A binder at this site on the CRM domain-containing protein from Gammaproteobacteria faces mixed chemistry. Hydrophobic side chains on helices and a loop favor burial, while the carboxylates and amides beside them need water or polar partners.

Target sequence: MELNEAQRKRLRGRAHDLHPVVMIGQHGLKPTVLEEISSALDHHQLIKIKLNVGDRDLRDEMIEQVTQYSQSQLIQRIGNVAVLYRRNPDRPDILKEAI

Starting nanobody (VHH): EVQLVESGGGLVKPGGSLRLSCAASGFGASLATMAWFRQAPGKEREFVSAITFSGRAQYARSVKGRFTISRDNAKNSLYLQMNSLRAEDTAVYYCAATYKLSRTYTEEDMDYWGQGTLVTVSS

The two are predicted to dock like this:
């Protein structure tokens, strides 16, 4: 189910104090890195990743690859940092949490 | 580990056409950028064409307009349609793959290589 704008805004707010959990360099998105991202989404549902590639168009293509592989949604992008969300129904819904 | 096997090489007359195939297998093969390189006798291996996960294609200047790269993710296969072949296209053609995204690809960018298939363009 797609997120509405209120939900996206709430997720951006919750992401503000997060630190990147995965950093992606010039060697690209090896399967092990993509598995690491998917595991982090399982555990946290909302994560930051850092894309250490200087070209914006290549970063956009990399984000497309990540979101397609992990079936996650891009919530926010600031420079070389991307915020990703994927609901895990086996865990509490972070959109319904207080604060 | 990605494994790559080329096929479809052979002898063809100038002006003719040939279609190369590369069968990819292994974990994550459908996520890689796939590419063709070639090595003529006595020369260094050179870039021919690449196609990314998202379908973005690139071509060496010498083959643009004559060669077409494509991929079939359902079959984990890469193809090179070569039209209007010339004697200078004679080479061993290699399939290659990398998880790197780039505007240009060099031999050093590739993580995996096939063993090559020979294309000979001769009268």
């Amino acid at each position: 189910m797609e997120l509405n704008e209120a939900q996206r805004k709430r997720l951006r707010g919750r992401a503000h104090d997060l630190h990147p959990v995965v950093m992606i360099g010039q060697h690209g998105l090896k399967p092990t890195v993509l598995e690491e991202i998917s595991s982090a989404l399982d555990h946290h549902q909302l994560i930051k990743i850092k894309l250490n590639v200087g070209d914006r168009d290549l970063r956009d293509e990399m984000i497309e690859q990540v979101t397609q592989y992990s079936q996650s949604q891009l919530i926010q992008r600031i420079g070389n940092v991307a915020v990703l969300y994927r609901r895990n129904p086996d865990r509490p819904d972070i959109l319904k949490e207080a604060i | 580990e990605v494994q790559l096997v080329e096929s479809g090489g052979g002898l063809v007359k100038p002006g003719g056409s040939l279609r190369l195939s590369c069968a990819a297998s292994g974990f994550g093969a459908s996520l890689a950028t796939m590419a063709w390189f070639r090595q003529a006798p006595g020369k260094e291996r050179e870039f021919v064409s690449a196609i990314t996960f998202s379908g973005r294609a690139q071509y060496a200047r010498s083959v643009k307009g004559r060669f077409t790269i494509s991929r079939d993710n359902a079959k984990n296969s890469l193809y090179l349609q070569m039209n209007s072949l010339r004697a200078e296209d004679t080479a061993v053609y290699y399939c290659a793959a990398t998880y790197k995204l780039s505007r240009t690809y060099t031999e050093e960018d590739m993580d995996y290589w096939g063993q090559g298939t020979l294309v000979t363009v001769s009268s």

Numbering runs sequentially along each chain and follows no antibody scheme. All structures, and all gains, losses and neutral effects, are computed rather than measured. Each variant is built on and compared with the current lead, initially the starting nanobody. Edited residues always belong to the binder.

## Variant 1: L31K and S102N

L31 in CDR1 rests against target L34 and Y69 and makes a backbone hydrogen bond to Q65, while S102 in CDR3 grazes target L58. The pair is predicted to diminish binding. K31 keeps the packing but loses the bond, N102 stays marginal, and binder F53 leaves target Q68. A charge may be poorly suited to the hydrophobic patch.

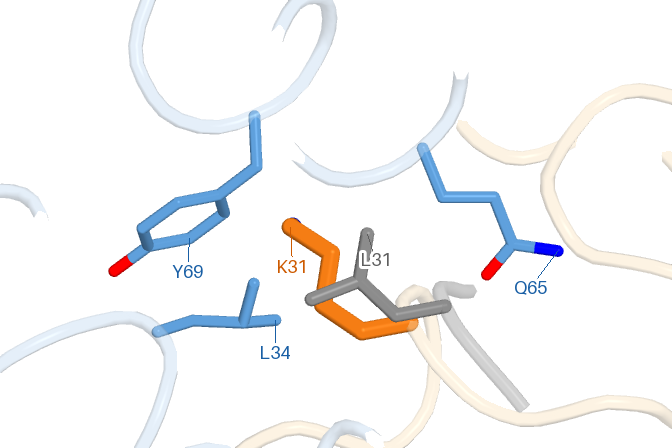
L31K near target L34, Q65 and Y69, with the old side chain gray, the new one orange and target residues blue. These views use one predicted model apiece and draw its polar contacts as dashes; the text goes by what most predictions agree on, which may be fewer bonds.

## Variant 2: R56K and R103P

R56 in CDR2 forms a salt bridge with target E61, and R103 in CDR3 pairs with target D55 and D57 while touching L58. These edits are predicted to diminish binding. K56 retains its bridge, but P103 keeps only the L58 contact. Leaving two aspartates unpaired is a likely cost.

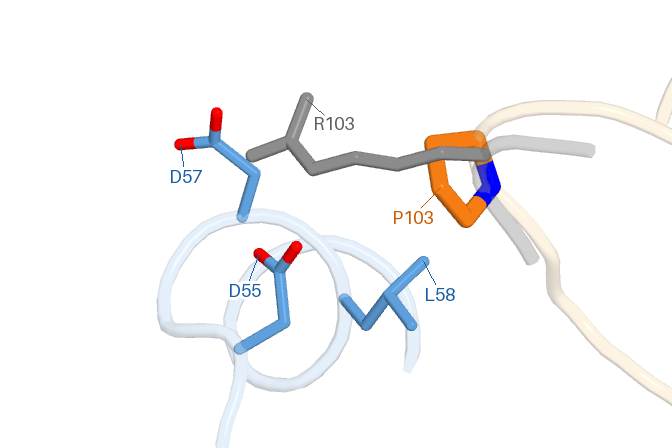
R103P beside target D55, D57 and L58.

## Variant 3: R56Y and K100L

R56 pairs with target E61, while K100 in CDR3 skims the target loop at Q26, H27 and G28. Replacing both is predicted to diminish binding. Y56 finds no stable partner and L100 remains peripheral, which points to the lost salt bridge.

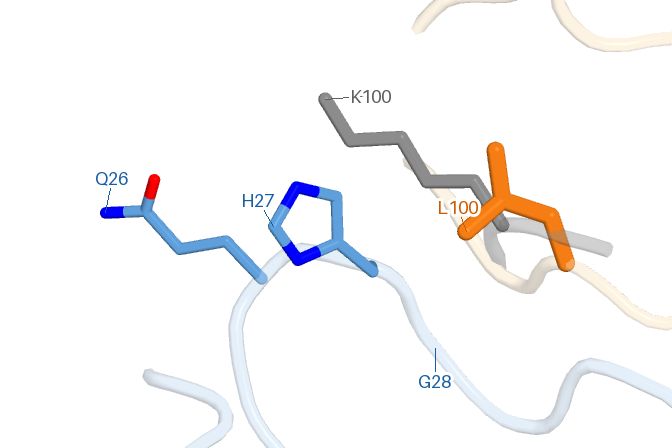
K100L beside target Q26, H27 and G28.

## Variant 4: S54R and R103P

S54 in CDR2 hydrogen-bonds to target E61, and R103 bridges to target D55 and D57. The combination is predicted to diminish binding. R54 gains a salt bridge with target E64, but P103 loses both aspartates, and the binder shifts, moving its F27 from target P31 and E35 to Y69. The new bridge apparently cannot compensate.

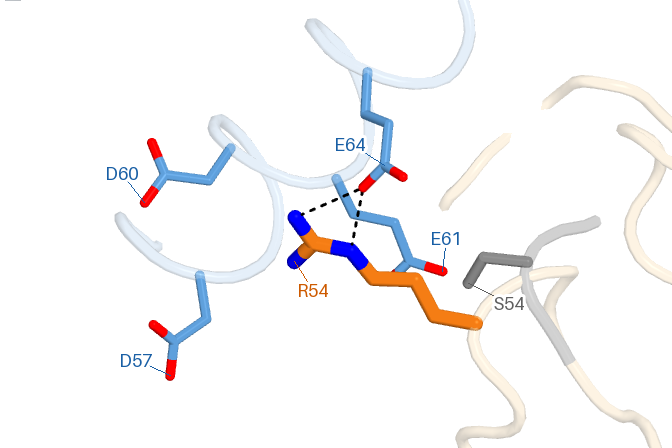
S54R with target D57, D60, E61 and E64.

## Variant 5: R56K and K100G

R56 engages target E61, and K100 lies at the edge of the target loop. This variant is predicted to diminish binding. K56 preserves the bridge and G100 remains marginal, while binder F27 loses target E35. The contacts explain little, although glycine may loosen CDR3.

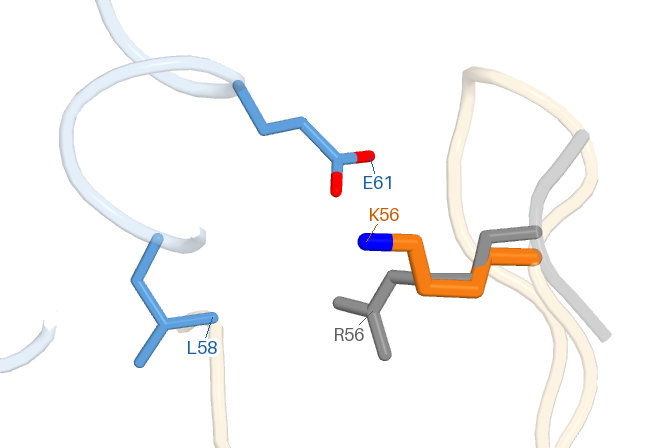
R56K near target L58 and E61.

## Variant 6: F27P and F53H

F27 in CDR1 lies against target P31 and E35, and F53 in CDR2 against target Q65 and Q68. Together the edits are predicted to diminish binding. H53 keeps Q65 and hydrogen-bonds to Q68, but P27 hardly reaches P31, and binder L31 loses its backbone bond. Poorer seating of CDR1 is a plausible cause.

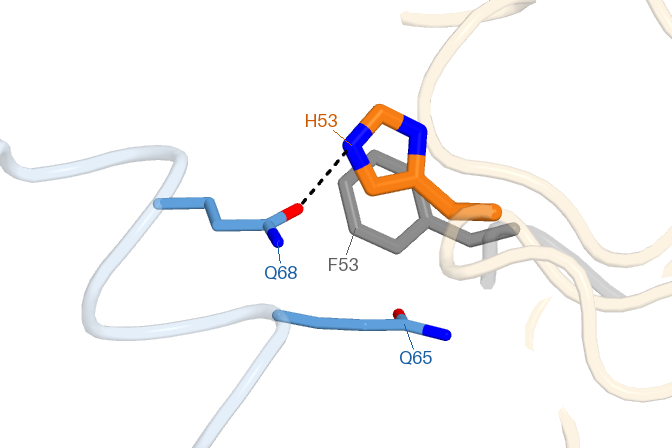
F53H beside target Q65 and Q68.

## Variant 7: Y99I and L101H

In CDR3, Y99 covers target L29, K30 and P31 and shares a backbone-to-backbone hydrogen bond with L29, while L101 contacts target E61 and M62. The edits are predicted to diminish binding sharply. No reliable pose emerges, so contacts cannot show which edit is responsible.

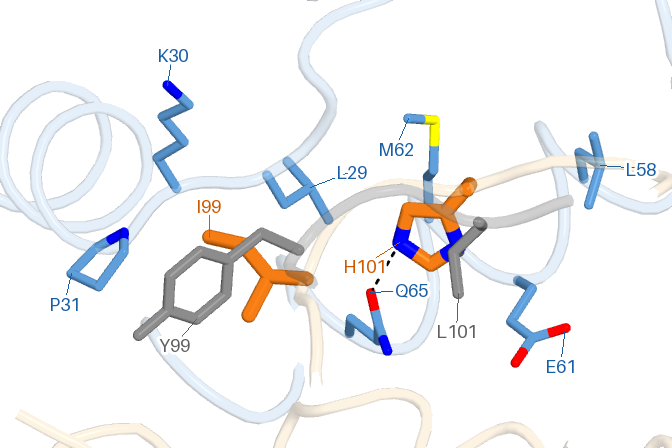
Y99I and L101H with target L29, K30, P31, L58, E61, M62 and Q65.

## Variant 8: F53V and S54T

F53 leans on target Q65 and Q68, and S54 hydrogen-bonds to target E61. The pair is predicted to boost binding, and this variant becomes the current lead. T54 keeps the bond and extends its packing to target E64 and Q65, while V53 makes only faint contact. Threonine's added methyl may fit the helix well enough to offset the loss of binder L31's backbone bond, though neither edit is isolated.

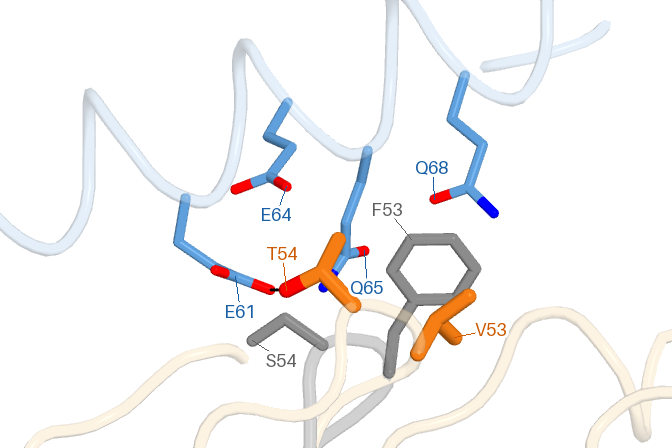
S54T and F53V with target E61, E64, Q65 and Q68.

## Variant 9: G28T and T54S

Binder G28 in CDR1 brushes target P31, and T54 sits against target E61, E64 and Q65. The variant is predicted to diminish binding greatly. S54 keeps only its hydrogen bond, T28 has no lasting contact, and binder F27 and L31 lose target P31 and L34, respectively. Both the missing methyl and a distorted CDR1 could contribute.

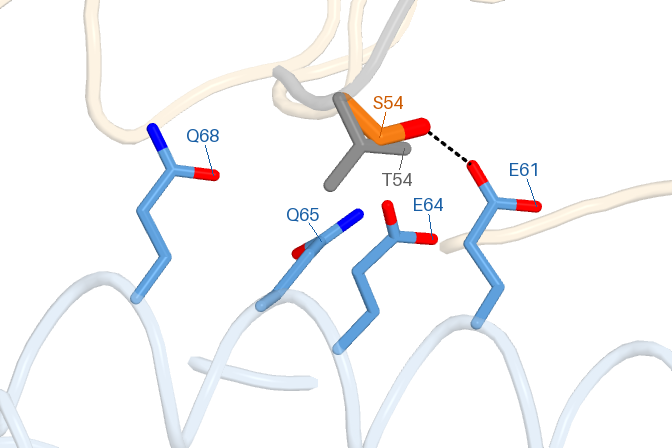
T54S near target E61, E64, Q65 and Q68.

## Variant 10: L31H and Y99F

L31 now touches target P31, L34 and Y69, and Y99 spans target L29 to P31. These edits are predicted to diminish binding. F99 reproduces the tyrosine's contacts, whereas H31 loses target P31. This suggests that the patch prefers leucine, although the tyrosine hydroxyl may also matter.

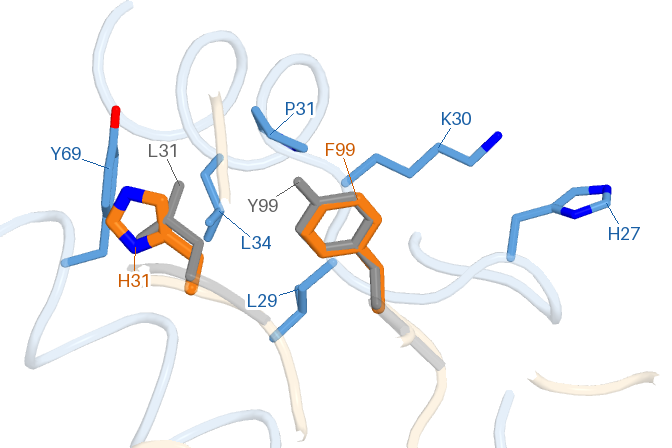
Y99F and L31H with target H27, L29, K30, P31, L34 and Y69.

## Variant 11: T52R and R103H

T52 in CDR2 hydrogen-bonds to target E61, and R103 pairs with target D55 and D57. The combination is predicted to boost binding, and both edits join the current lead. R52 forms a salt bridge with E61 as binder T54 releases it. H103 gives up both bridges but hydrogen-bonds to D55 and lies against D55 and L58. Charge pairing at E61 and a compact fit near D55 may share the credit.

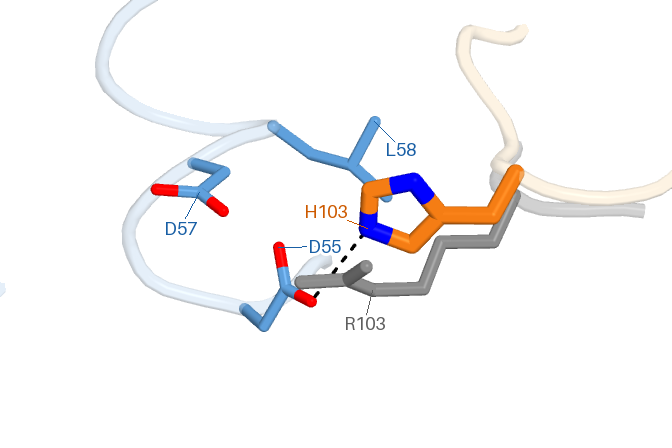
R103H beside target D55, D57 and L58.

## Variant 12: R52H and T54R

R52 bridges to target E61, while T54 now only skims that helix. Changing both is predicted to diminish binding. H52 reduces the bridge to a hydrogen bond, R54 reaches target E64 and Q68, and binder F27 and R56 lose packing on target P31 and E61, respectively. The new salt bridge at E64 seems not to repay these losses.

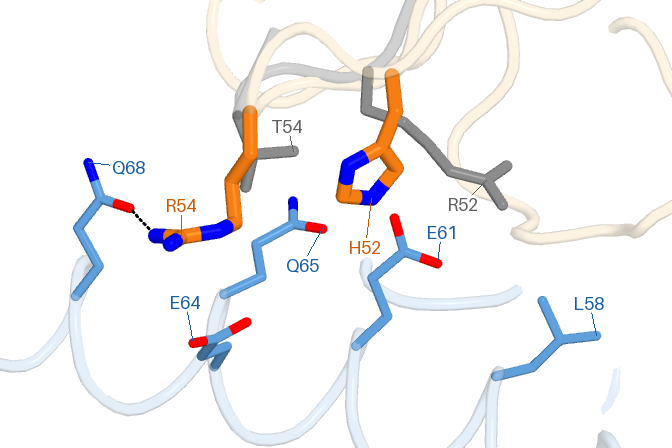
T54R and R52H with target L58, E61, E64, Q65 and Q68.

## Variant 13: Y99L and K100I

Y99 holds target L29, K30 and P31, and K100 lightly contacts the three preceding target residues. The pair is predicted to diminish binding severely. The binder cannot be placed with confidence. As in variant 7, an aliphatic residue replaces Y99, suggesting that the ring anchors the pose.

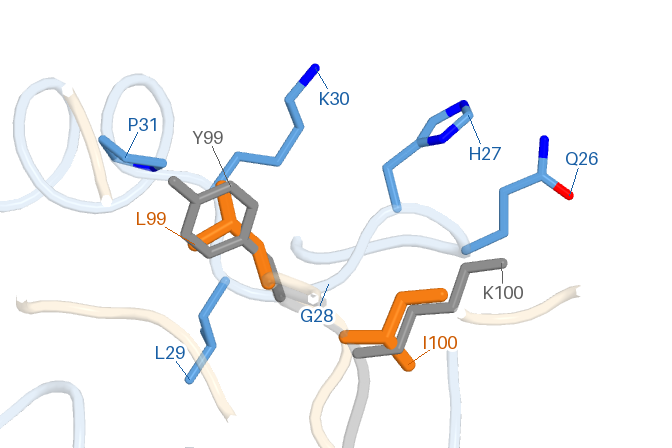
Y99L and K100I overlaid on the earlier design's pose, with target Q26 through P31.

## Variant 14: M34K and L101Y

M34 in CDR1 has no consistent target contact, and L101 rests on target E61, M62 and Q65. The variant is predicted to boost binding and becomes the current lead. Y101 adds packing on target L58 and a hydrogen bond to Q65, while binder L31 and T54 regain their hydrogen bonds. K34 stays off the interface, so tyrosine's larger surface and polar tip are the likelier explanation, though an indirect effect of K34 remains possible.

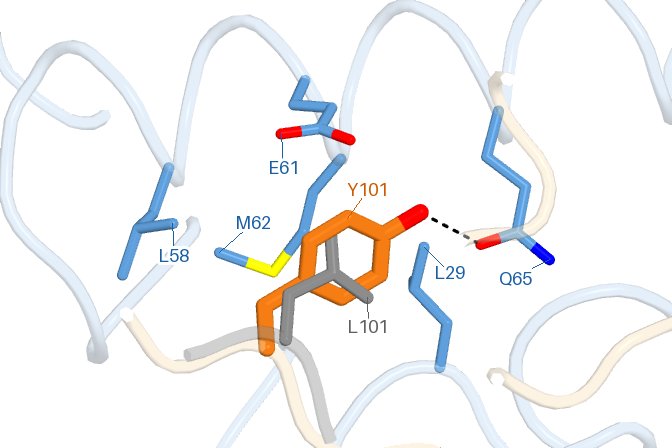
L101Y among target L29, L58, E61, M62 and Q65.

## Variant 15: R52T and Y101I

R52 pairs with target E61, and Y101 covers target L58, E61 and M62 while bonding to Q65. The edits are predicted to diminish binding. T52 offers a hydrogen bond in place of the bridge, I101 keeps the packing without the Q65 bond, and binder R56 loses its bridge to target E64. The thinner polar network is probably responsible.

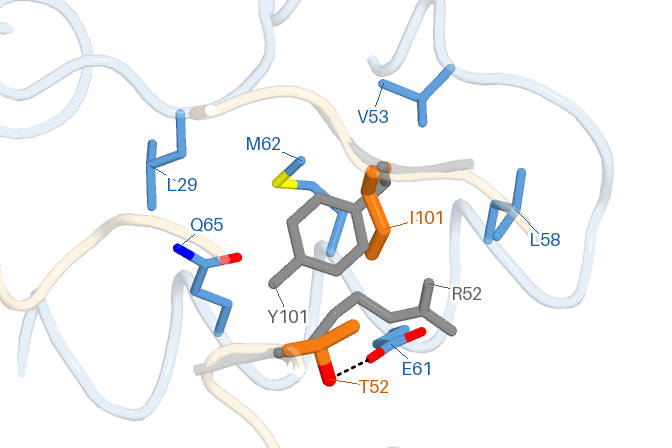
Y101I and R52T with target L29, V53, L58, E61, M62 and Q65.

## Variant 16: Y101I and H103Y

Y101 spans the target helix from L58 to Q65, and H103 engages target D55 and L58. This combination is predicted to diminish binding markedly. Y103 preserves the histidine's contacts, but I101 touches only target L29 and M62. Lost coverage of the helix is a likely cause, perhaps worsened by the larger ring at 103.

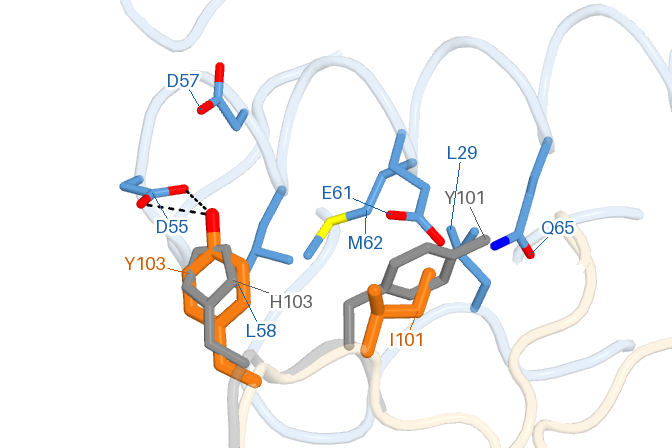
Y101I and H103Y with target L29, D55, D57, L58, E61, M62 and Q65.

## Variant 17: R56K and H103Y

R56 now bridges both target E61 and E64, and H103 hydrogen-bonds to target D55. Replacing them is predicted to diminish binding. Y103 keeps its bond, but K56 forms neither bridge, and binder Y101 loses target L58. Lysine may be unable to span two carboxylates as arginine's broad guanidinium does.

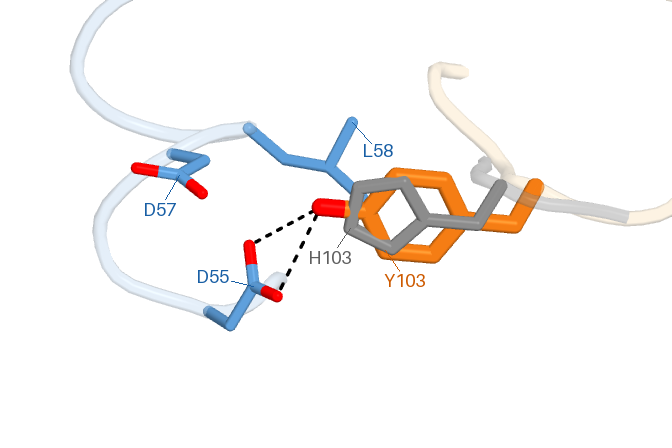
H103Y beside target D55, D57 and L58.

## Variant 18: Y99V and H103I

Y99 lies along target L29 to P31, and H103 against target D55 and L58. The pair is predicted to diminish binding steeply. No dependable pose is found. This again fits a need for a ring at 99, although isoleucine also removes a polar partner for D55.

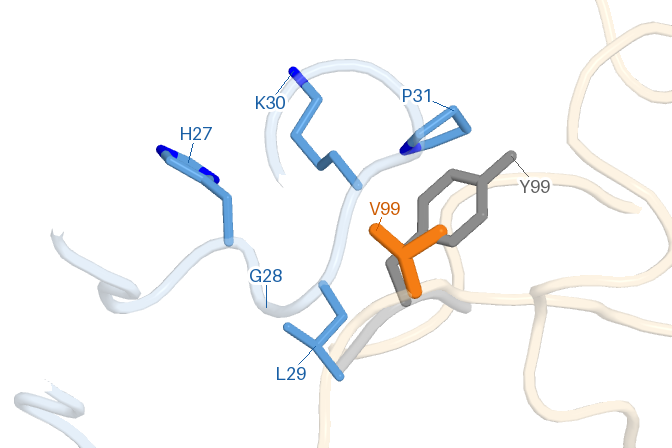
Y99V overlaid on the earlier design's pose, with target H27 through P31.

## Variant 19: R56Y and Y101E

R56 pairs with target E61 and E64, and Y101 sits on target L58, E61 and M62. The variant is predicted to diminish binding substantially. Y56 makes no stable contact, and E101 retains only the hydrogen bond to target Q65. Lost packing and added negative charge beside an acidic helix probably both contribute.

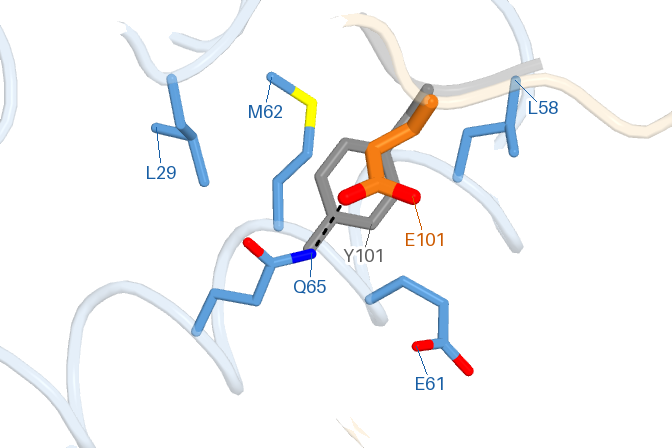
Y101E among target L29, L58, E61, M62 and Q65.

## What the target favors

Variant 14 is the best design overall. Together, its edits M34K, T52R, F53V, S54T, L101Y and R103H are predicted to boost binding greatly over the start, and its interface is modelled with confidence.

Final sequence: EVQLVESGGGLVKPGGSLRLSCAASGFGASLATKAWFRQAPGKEREFVSAIRVTGRAQYARSVKGRFTISRDNAKNSLYLQMNSLRAEDTAVYYCAATYKYSHTYTEEDMDYWGQGTLVTVSS

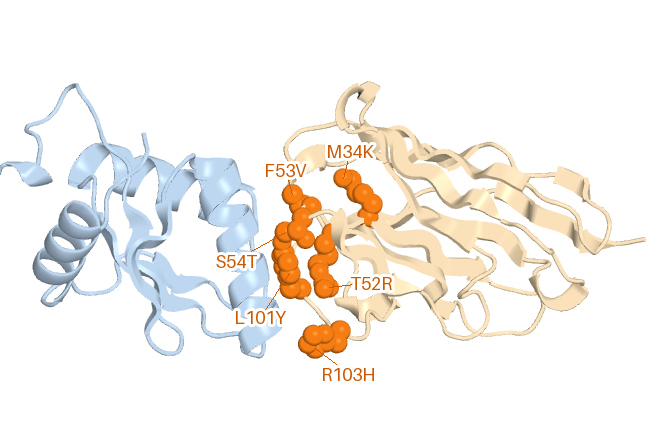
The final complex, with the target pale blue, the binder pale orange and side chains that differ from the start as orange spheres.

The predictions favor two aromatic anchors in CDR3: a ring at 99 over target L29 to P31, and a tyrosine at 101 that covers target L58, E61 and M62 and bonds to Q65. In CDR2, they favor arginines at 52 and 56 and threonine at 54, which together engage target E61 and E64. Histidine at 103 suits target D55 and L58, while hydrophobic binder residues F27 and L31 cover the target patch formed by P31, L34 and Y69.

The predictions disfavor aliphatic residues at 99, isoleucine or glutamate at 101, lysine or tyrosine at 56, arginine at 54, polar residues at 31, proline at 27, and proline or tyrosine at 103. Because every variant carries two edits, each single-position preference remains an inference.